# Editing a minibinder against a JAB domain protein

Our target is a JAB domain-containing protein from Candidatus Kaiserbacteria, possibly just one domain of it: MERIRPGESMPRFDFLNENDVVSFEIVPEALEHLPIISAEDKLSGKERFRILLGSASILDASHAHLKISGVLEMEQGDDYLYGLYTEGIEQVTYDPQKIRSYVQSIQRLPQYRSFNHLGEIHTHPKSLLAYPSQVDLEGFVSQYEHSTAEPHKPYIFGIAGIHKSGEVECNFYRIVRVGKGYGFKLLDGDER

We start from this 64-residue minibinder: MTSEEVKQALLEAFRRGDRAEMRRLVRENKSGLVALYANDPPEPEIVEAAREVVNDILQDIRDE

Backbone model:
Amino acid sequence: MERIRPGESMPRFDFLNENDVVSFEIVPEALEHLPIISAEDKLSGKERFRILLGSASILDASHAHLKISGVLEMEQGDDYLYGLYTEGIEQVTYDPQKIRSYVQSIQRLPQYRSFNHLGEIHTHPKSLLAYPSQVDLEGFVSQYEHSTAEPHKPYIFGIAGIHKSGEVECNFYRIVRVGKGYGFKLLDGDER
Amino acid sequence: MTSEEVKQALLEAFRRGDRAEMRRLVRENKSGLVALYANDPPEPEIVEAAREVVNDILQDIRDE
């Protein structure tokens, strides 16, 4: 039996490891605030954006569970369109520093003080399904790299899209390491 | 299969138009699609086109 030397730390859960399981749940109060896709959104192509708040639990060395407890629109309700300009593509991305400042201000409120910033969700009101486009993947990596200073914290991305049935569906993804870059893995326990 | 192996198999099936094989691979390796959805793929145009087919397949599987 090997002795643990004085000063050695226990290994931390690696949220970027594609081989580990990350499950999640959304509490009922947060479910009510998942973004909708209005008829106006479908006509205009407007994408909506909300912040995910909650907590993470390490169940064992290869399994973590995320509890989404808040889904918040940014305080002023405005979506800002400043993403990559490619012809015929509309997309919403937000300045990571503004997102960080907003989350910090929200965490001063009693009802959110104990919650961590878990990620974000946006809508696909046009023919884009609840799956990430290449532009989404690039934007999510940019958000992840600018929004996190702590590599052991989870960050997830939700996409609300229109299923072929006409119903809105939400998928949630976690960012994982792929080679020298990143990829997206659908979360276990995902609900529609 | 590793997610890189899944990606290569899907791209090979996509290049030869083998939708049935793509469907089989997706069914058997849903948790292994990560490398196909990497942010900086080496062949971006082919990968993006293959993702469109995989997204349709995932939608069809969900409807089952």

On the target, the site spans a helix carrying Q134, L137 and V141, strands bearing H163, E169 and residues 182 to 186, and loop residues including E18, Y131, P132 and K164. The binder approaches it with its first helix, its third helix and a loop around positions 30 to 41.

Every structure and every effect on binding here comes from computation, with no experiment behind it. Each round edits the incumbent, our best design so far.

## Round 1: V34H

V34H, in the binder's loop, is computed to be favorable. Valine lay against the target's V176, G183, F184 and K185. Histidine lets go of G183 but reaches E18 and hydrogen-bonds to it. A ring that can both pack and bond plausibly suits this mixed surface. Binder P41 and R62 also settle against target Q134 and E169, respectively. This becomes the incumbent.

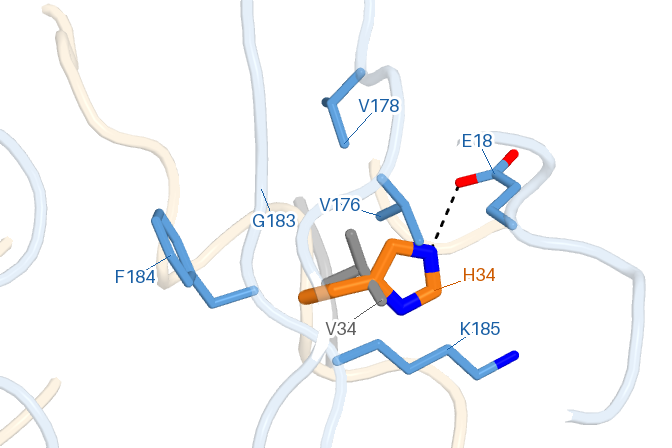
V34H near target E18, V176, F184 and K185, with the old side chain gray, the new one orange and target residues blue. The close-ups each come from a single predicted structure, whose polar contacts are dashed; a bond that most other predictions lack is treated as absent in the text.

## Round 2: Y37K

Y37K gives a far poorer predicted binder. In the binder's loop, tyrosine rested on target P132 while its backbone hydrogen-bonded to that of F184. With lysine, the model finds no convincing placement. Lysine could make the same backbone bond, so I infer that the ring matters, perhaps by covering a nonpolar patch ill suited to a charge. We keep tyrosine.

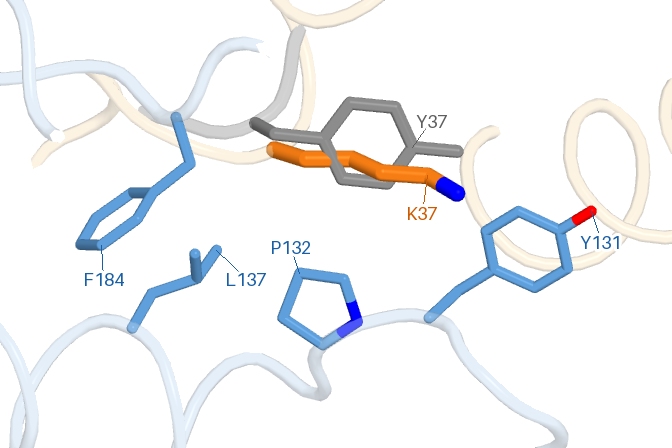
Y37K overlaid on the incumbent's pose, near target Y131, P132, L137 and F184.

## Round 3: H34P, N55Q, Q59E

With H34P, N55Q and Q59E, the design is much less likely to bind, by the model. No reliable complex emerges. Proline removes the histidine that bonded to target E18 and constrains the loop. In the third helix, N55 had touched target Y131, and Q59 had touched L129 and H163. Any of these edits could be responsible, and none is kept.

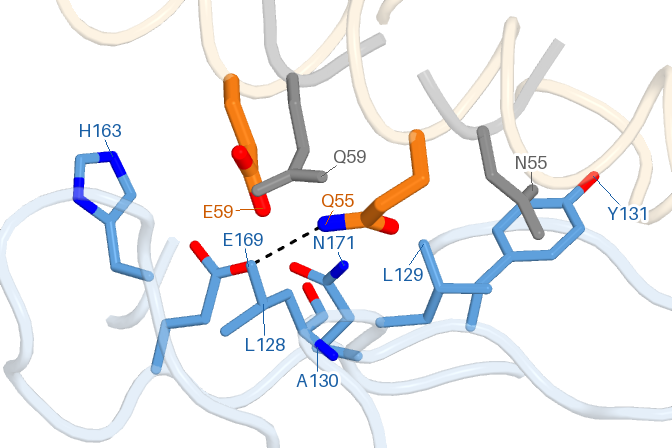
Q59E and N55Q near target L129, Y131, H163 and E169.

## Round 4: N55F

N55F is predicted to be severely damaging. Asparagine in the third helix leaned on target Y131; phenylalanine does too, and adds L129. Meanwhile, binder Y37 loses target P132, and binder E48 loses Q134. The bulky ring may gain its local contact by shifting the rest of the binder. Asparagine stays.

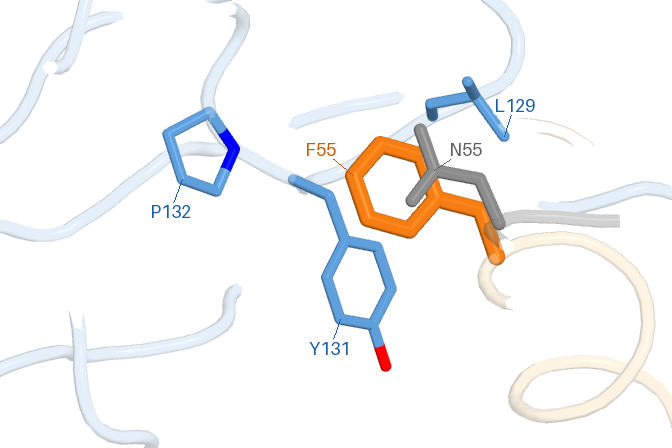
N55F beside target L129, Y131 and P132.

## Round 5: E4A, H34Y, D60N

Together, E4A, H34Y and D60N are computed to be strongly unfavorable. Binder E4 only grazed target V178, but H34 bonded to E18 and D60 formed a salt bridge with K164. Tyrosine may crowd the loop, and neutral asparagine cannot make that bridge. The variant's placement is too uncertain to tell us more, and the incumbent stands.

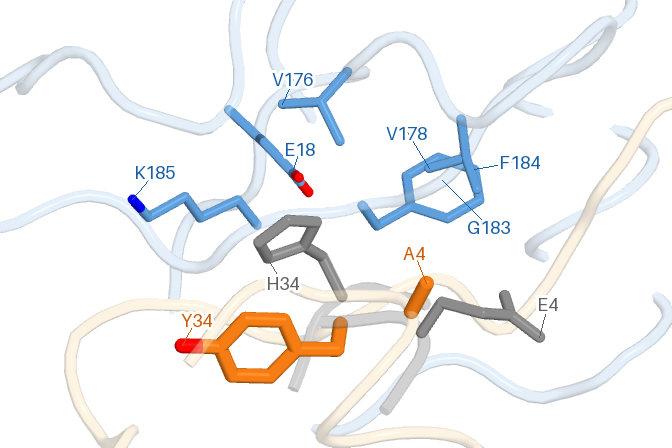
H34Y and E4A near target E18, V176, V178 and K185.

## Round 6: D40E, L58Q, D63T

D40E, L58Q and D63T make a much poorer predicted binder. Binder D40 merely brushed target Q134, whereas L58 lay against Y131 and D63 hydrogen-bonded to H163. Putting a polar group against that aromatic ring, or removing histidine's acidic partner, could each be costly. The model cannot settle on a complex, and we discard the set.

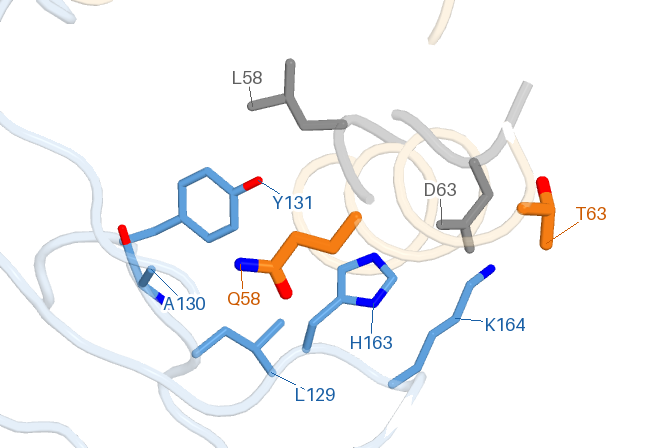
L58Q and D63T overlaid on the incumbent's pose, near target Y131, H163 and K164.

## Round 7: N39Q, P41R, D60S, D63N

The combination N39Q, P41R, D60S and D63N is predicted to be very damaging. Binder N39 nestled against target L137 and V141 and hydrogen-bonded with Q134 and Y182, so a longer side chain may not fit. P41 touched Q134, while the aspartates paired with K164 and H163. With all these changed and no dependable pose, we cannot single out a cause. The incumbent remains.

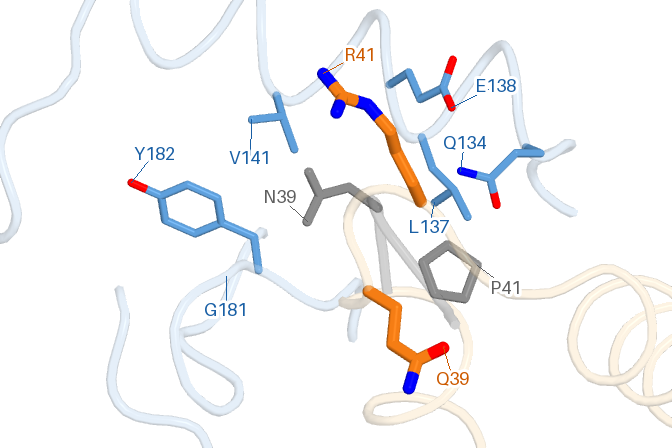
N39Q and P41R overlaid on the incumbent's pose, near target Q134, L137, V141 and Y182.

## Round 8: K30R, H34A, I46L, A49R

With K30R, H34A, I46L and A49R, the design is more likely to bind, by the model. Alanine gives up the bond to target E18 and keeps only the packing on K185, so histidine is evidently dispensable here. Arginine at 30 just reaches target L186, while positions 46 and 49 make no lasting target contact before or after.

Elsewhere, binder S3 gains a backbone hydrogen bond to E18 and Q59 meets Y131, though Y37 leaves P132. The binder may be seating itself differently, but no single edit can take the credit. All four go forward.

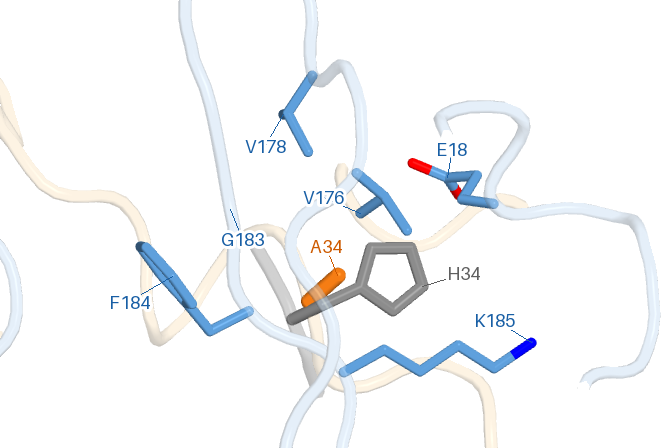
H34A near target E18, V176, F184 and K185.

## Round 9: A20E

A20E is predicted to be tolerated, with essentially no change. Neither alanine nor glutamate at this second-helix position engages the target, which probably explains why the added charge matters so little. The incumbent keeps alanine.

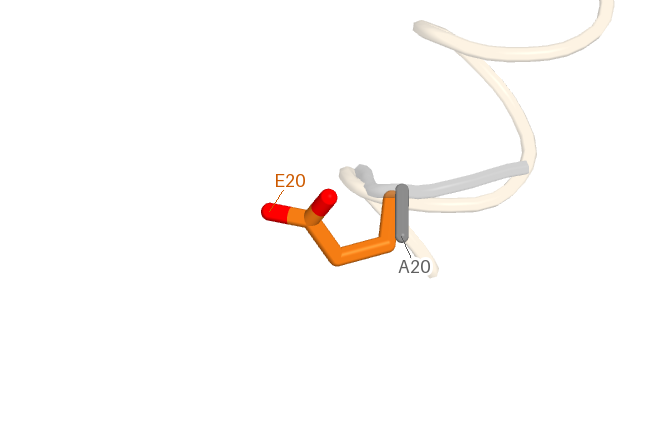
A20E, with no target residue close enough to draw.

## Round 10: S31V, D40S, R51L, R62Y

S31V, D40S, R51L and R62Y yield a far poorer predicted binder. The two loop residues scarcely met the target, but binder R51 hydrogen-bonded to Q134 and R62 formed a salt bridge with E169. Leucine cannot replace that bond, nor tyrosine that charge. These are reasonable suspects, though no trustworthy complex is available to inspect. Nothing is retained.

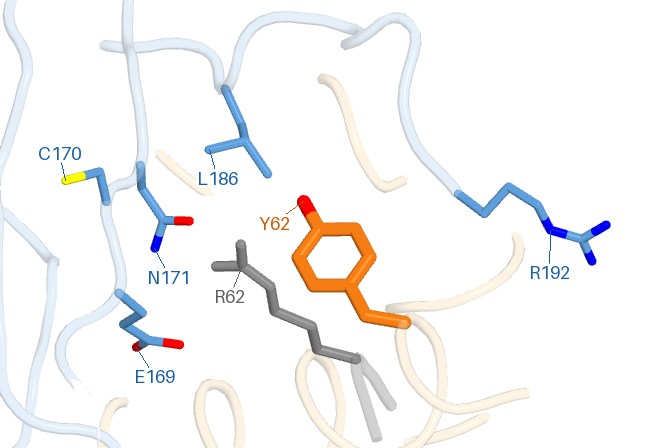
R62Y near target E169, N171 and L186.

## Round 11: R30Q

R30Q is computed to be unfavorable. The binder's loop loses arginine's faint touch on target L186. Binder A34 also parts from K185, D56 from K164 and Q59 from Y131, although Q59 gains a hydrogen bond to H163. Arginine's length or charge may help position the binder, since its direct contact explains little. It stays.

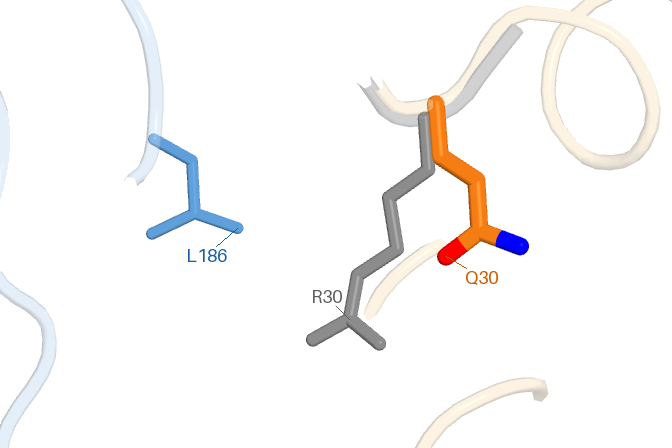
R30Q near target L186.

## Round 12: S3A, Y37A, A38V

After S3A, Y37A and A38V, the design is far less likely to bind, by the model. Alanine removes the hydroxyl with which binder S3 bonded to target E18, and also the Y37 ring, which lay on L137. Valine adds branching where A38 skimmed Q134, L137, Y182 and G183. No credible pose results. This fits round 2 without isolating the tyrosine, and we keep the incumbent.

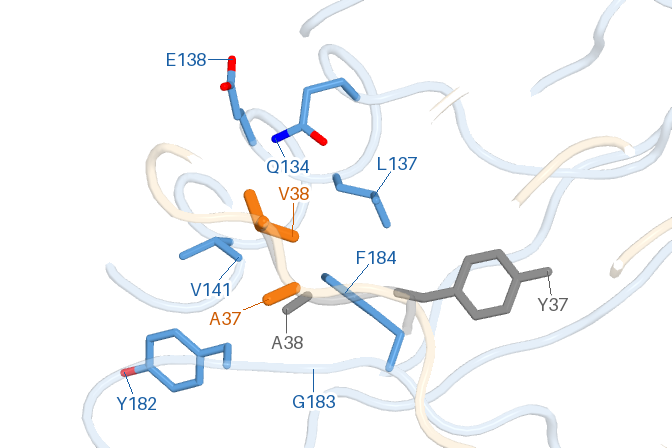
A38V and Y37A near target Q134, L137, Y182 and F184.

## Round 13: A34G, Y37W, N39K, E48Q

A34G, Y37W, N39K and E48Q are computed to be highly unfavorable as a group. Glycine drops the methyl that touched target K185, tryptophan enlarges the ring beside L137, and lysine brings charge toward L137 and V141. Glutamine neutralizes binder E48, which rested on Q134. I suspect the loop's fit is disturbed, but the model offers no firm placement. The set is dropped.

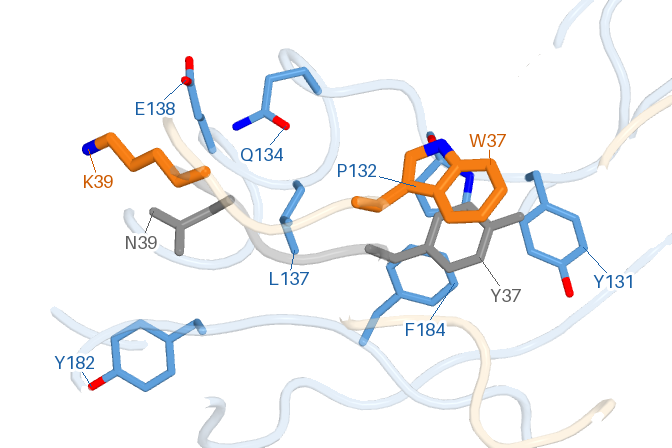
N39K and Y37W near target P132, L137, Y182 and F184.

## Round 14: K7V, A50L, D56E

K7V, A50L and D56E produce a better predicted binder. Helical positions 7 and 50 have no persistent target contact in either form, and glutamate at 56 actually loses aspartate's salt bridge with target K164. Elsewhere, binder E4 packs against V178 and Y37 regains P132, while E48 leaves Q134. The edited residues' contacts do not explain the gain; altered packing within the binder is one possibility. This becomes the incumbent.

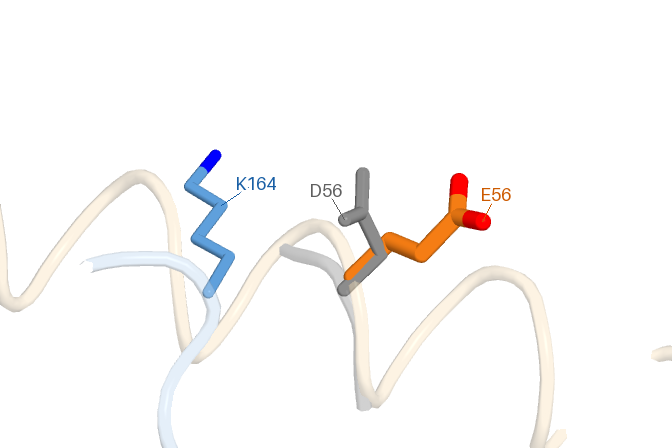
D56E near target K164.

## Round 15: S3K, Q59D, D63L

S3K, Q59D and D63L are predicted to be heavily damaging. Lysine trades serine's hydrogen bonds to target E18 for a salt bridge. Aspartate at 59 leaves Y131, touches L129 and bonds to H163 through backbone, but sits near the like-charged E169. Leucine packs on H163 where D63 hydrogen-bonded.

Binder E48 regains Q134, yet E4 loses V178, Y37 loses P132, and A34 loses its backbone bond to F184. Charge repulsion and a loosened loop may outweigh the new contacts. The incumbent stands.

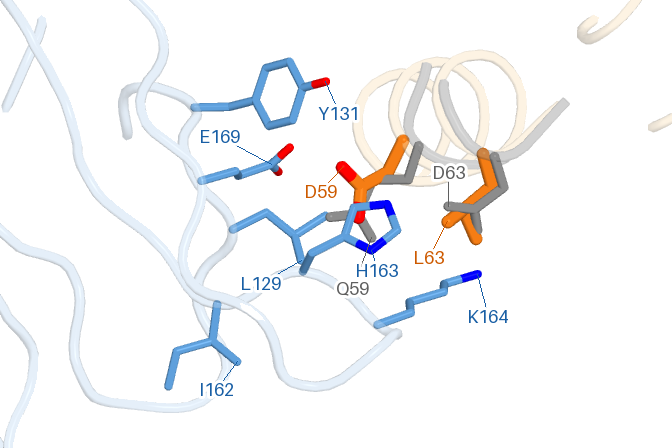
Q59D and D63L near target Y131, H163, K164 and E169.

## What this target wants

The best design comes from round 14: MTSEEVVQALLEAFRRGDRAEMRRLVRENRSGLAALYANDPPEPELVERLREVVNEILQDIRDE

It carries K7V, K30R, V34A, I46L, A49R, A50L and D56E. It is a far better predicted binder than the start, with a confidently modelled interface.

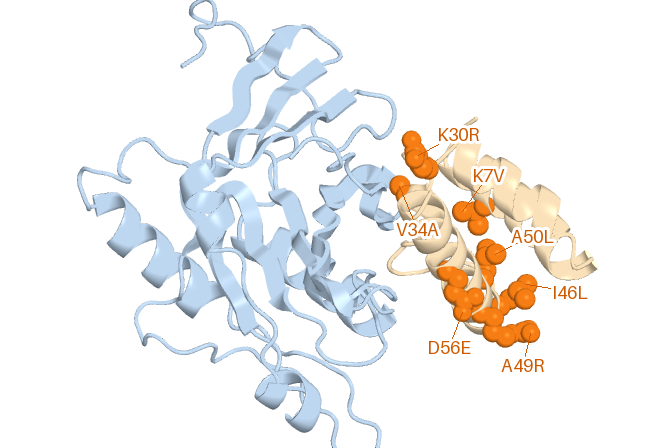
The final complex, with the target pale blue, the binder pale orange and side chains that differ from the start as orange spheres.

The predictions favor a binder loop that pairs its backbone with the target's strand, through A34 and Y37 to F184 and through N39 to Y182. Keep tyrosine at 37 over target P132, L137 and Y173, and compact, polar asparagine at 39. Alanine suffices at 34, and arginine is preferred to glutamine at 30.

Along the third helix, they favor N55, nonpolar L58 and neutral Q59 around target Y131. Around these sit complementary polar partners: binder R51 for target Q134, D60 for K164, R62 for E169 and D63 for H163. In the first helix, S3 supplies hydrogen bonds to target E18, and E4 packs on V178. Most of these preferences rest on modelled contacts and grouped edits, so hold them loosely.

The clearest things to avoid, by the model, are lysine at 37 and phenylalanine at 55, each tested alone. Be wary, too, of an acid near target E169, and of any new contact that comes at the expense of the loop's seating.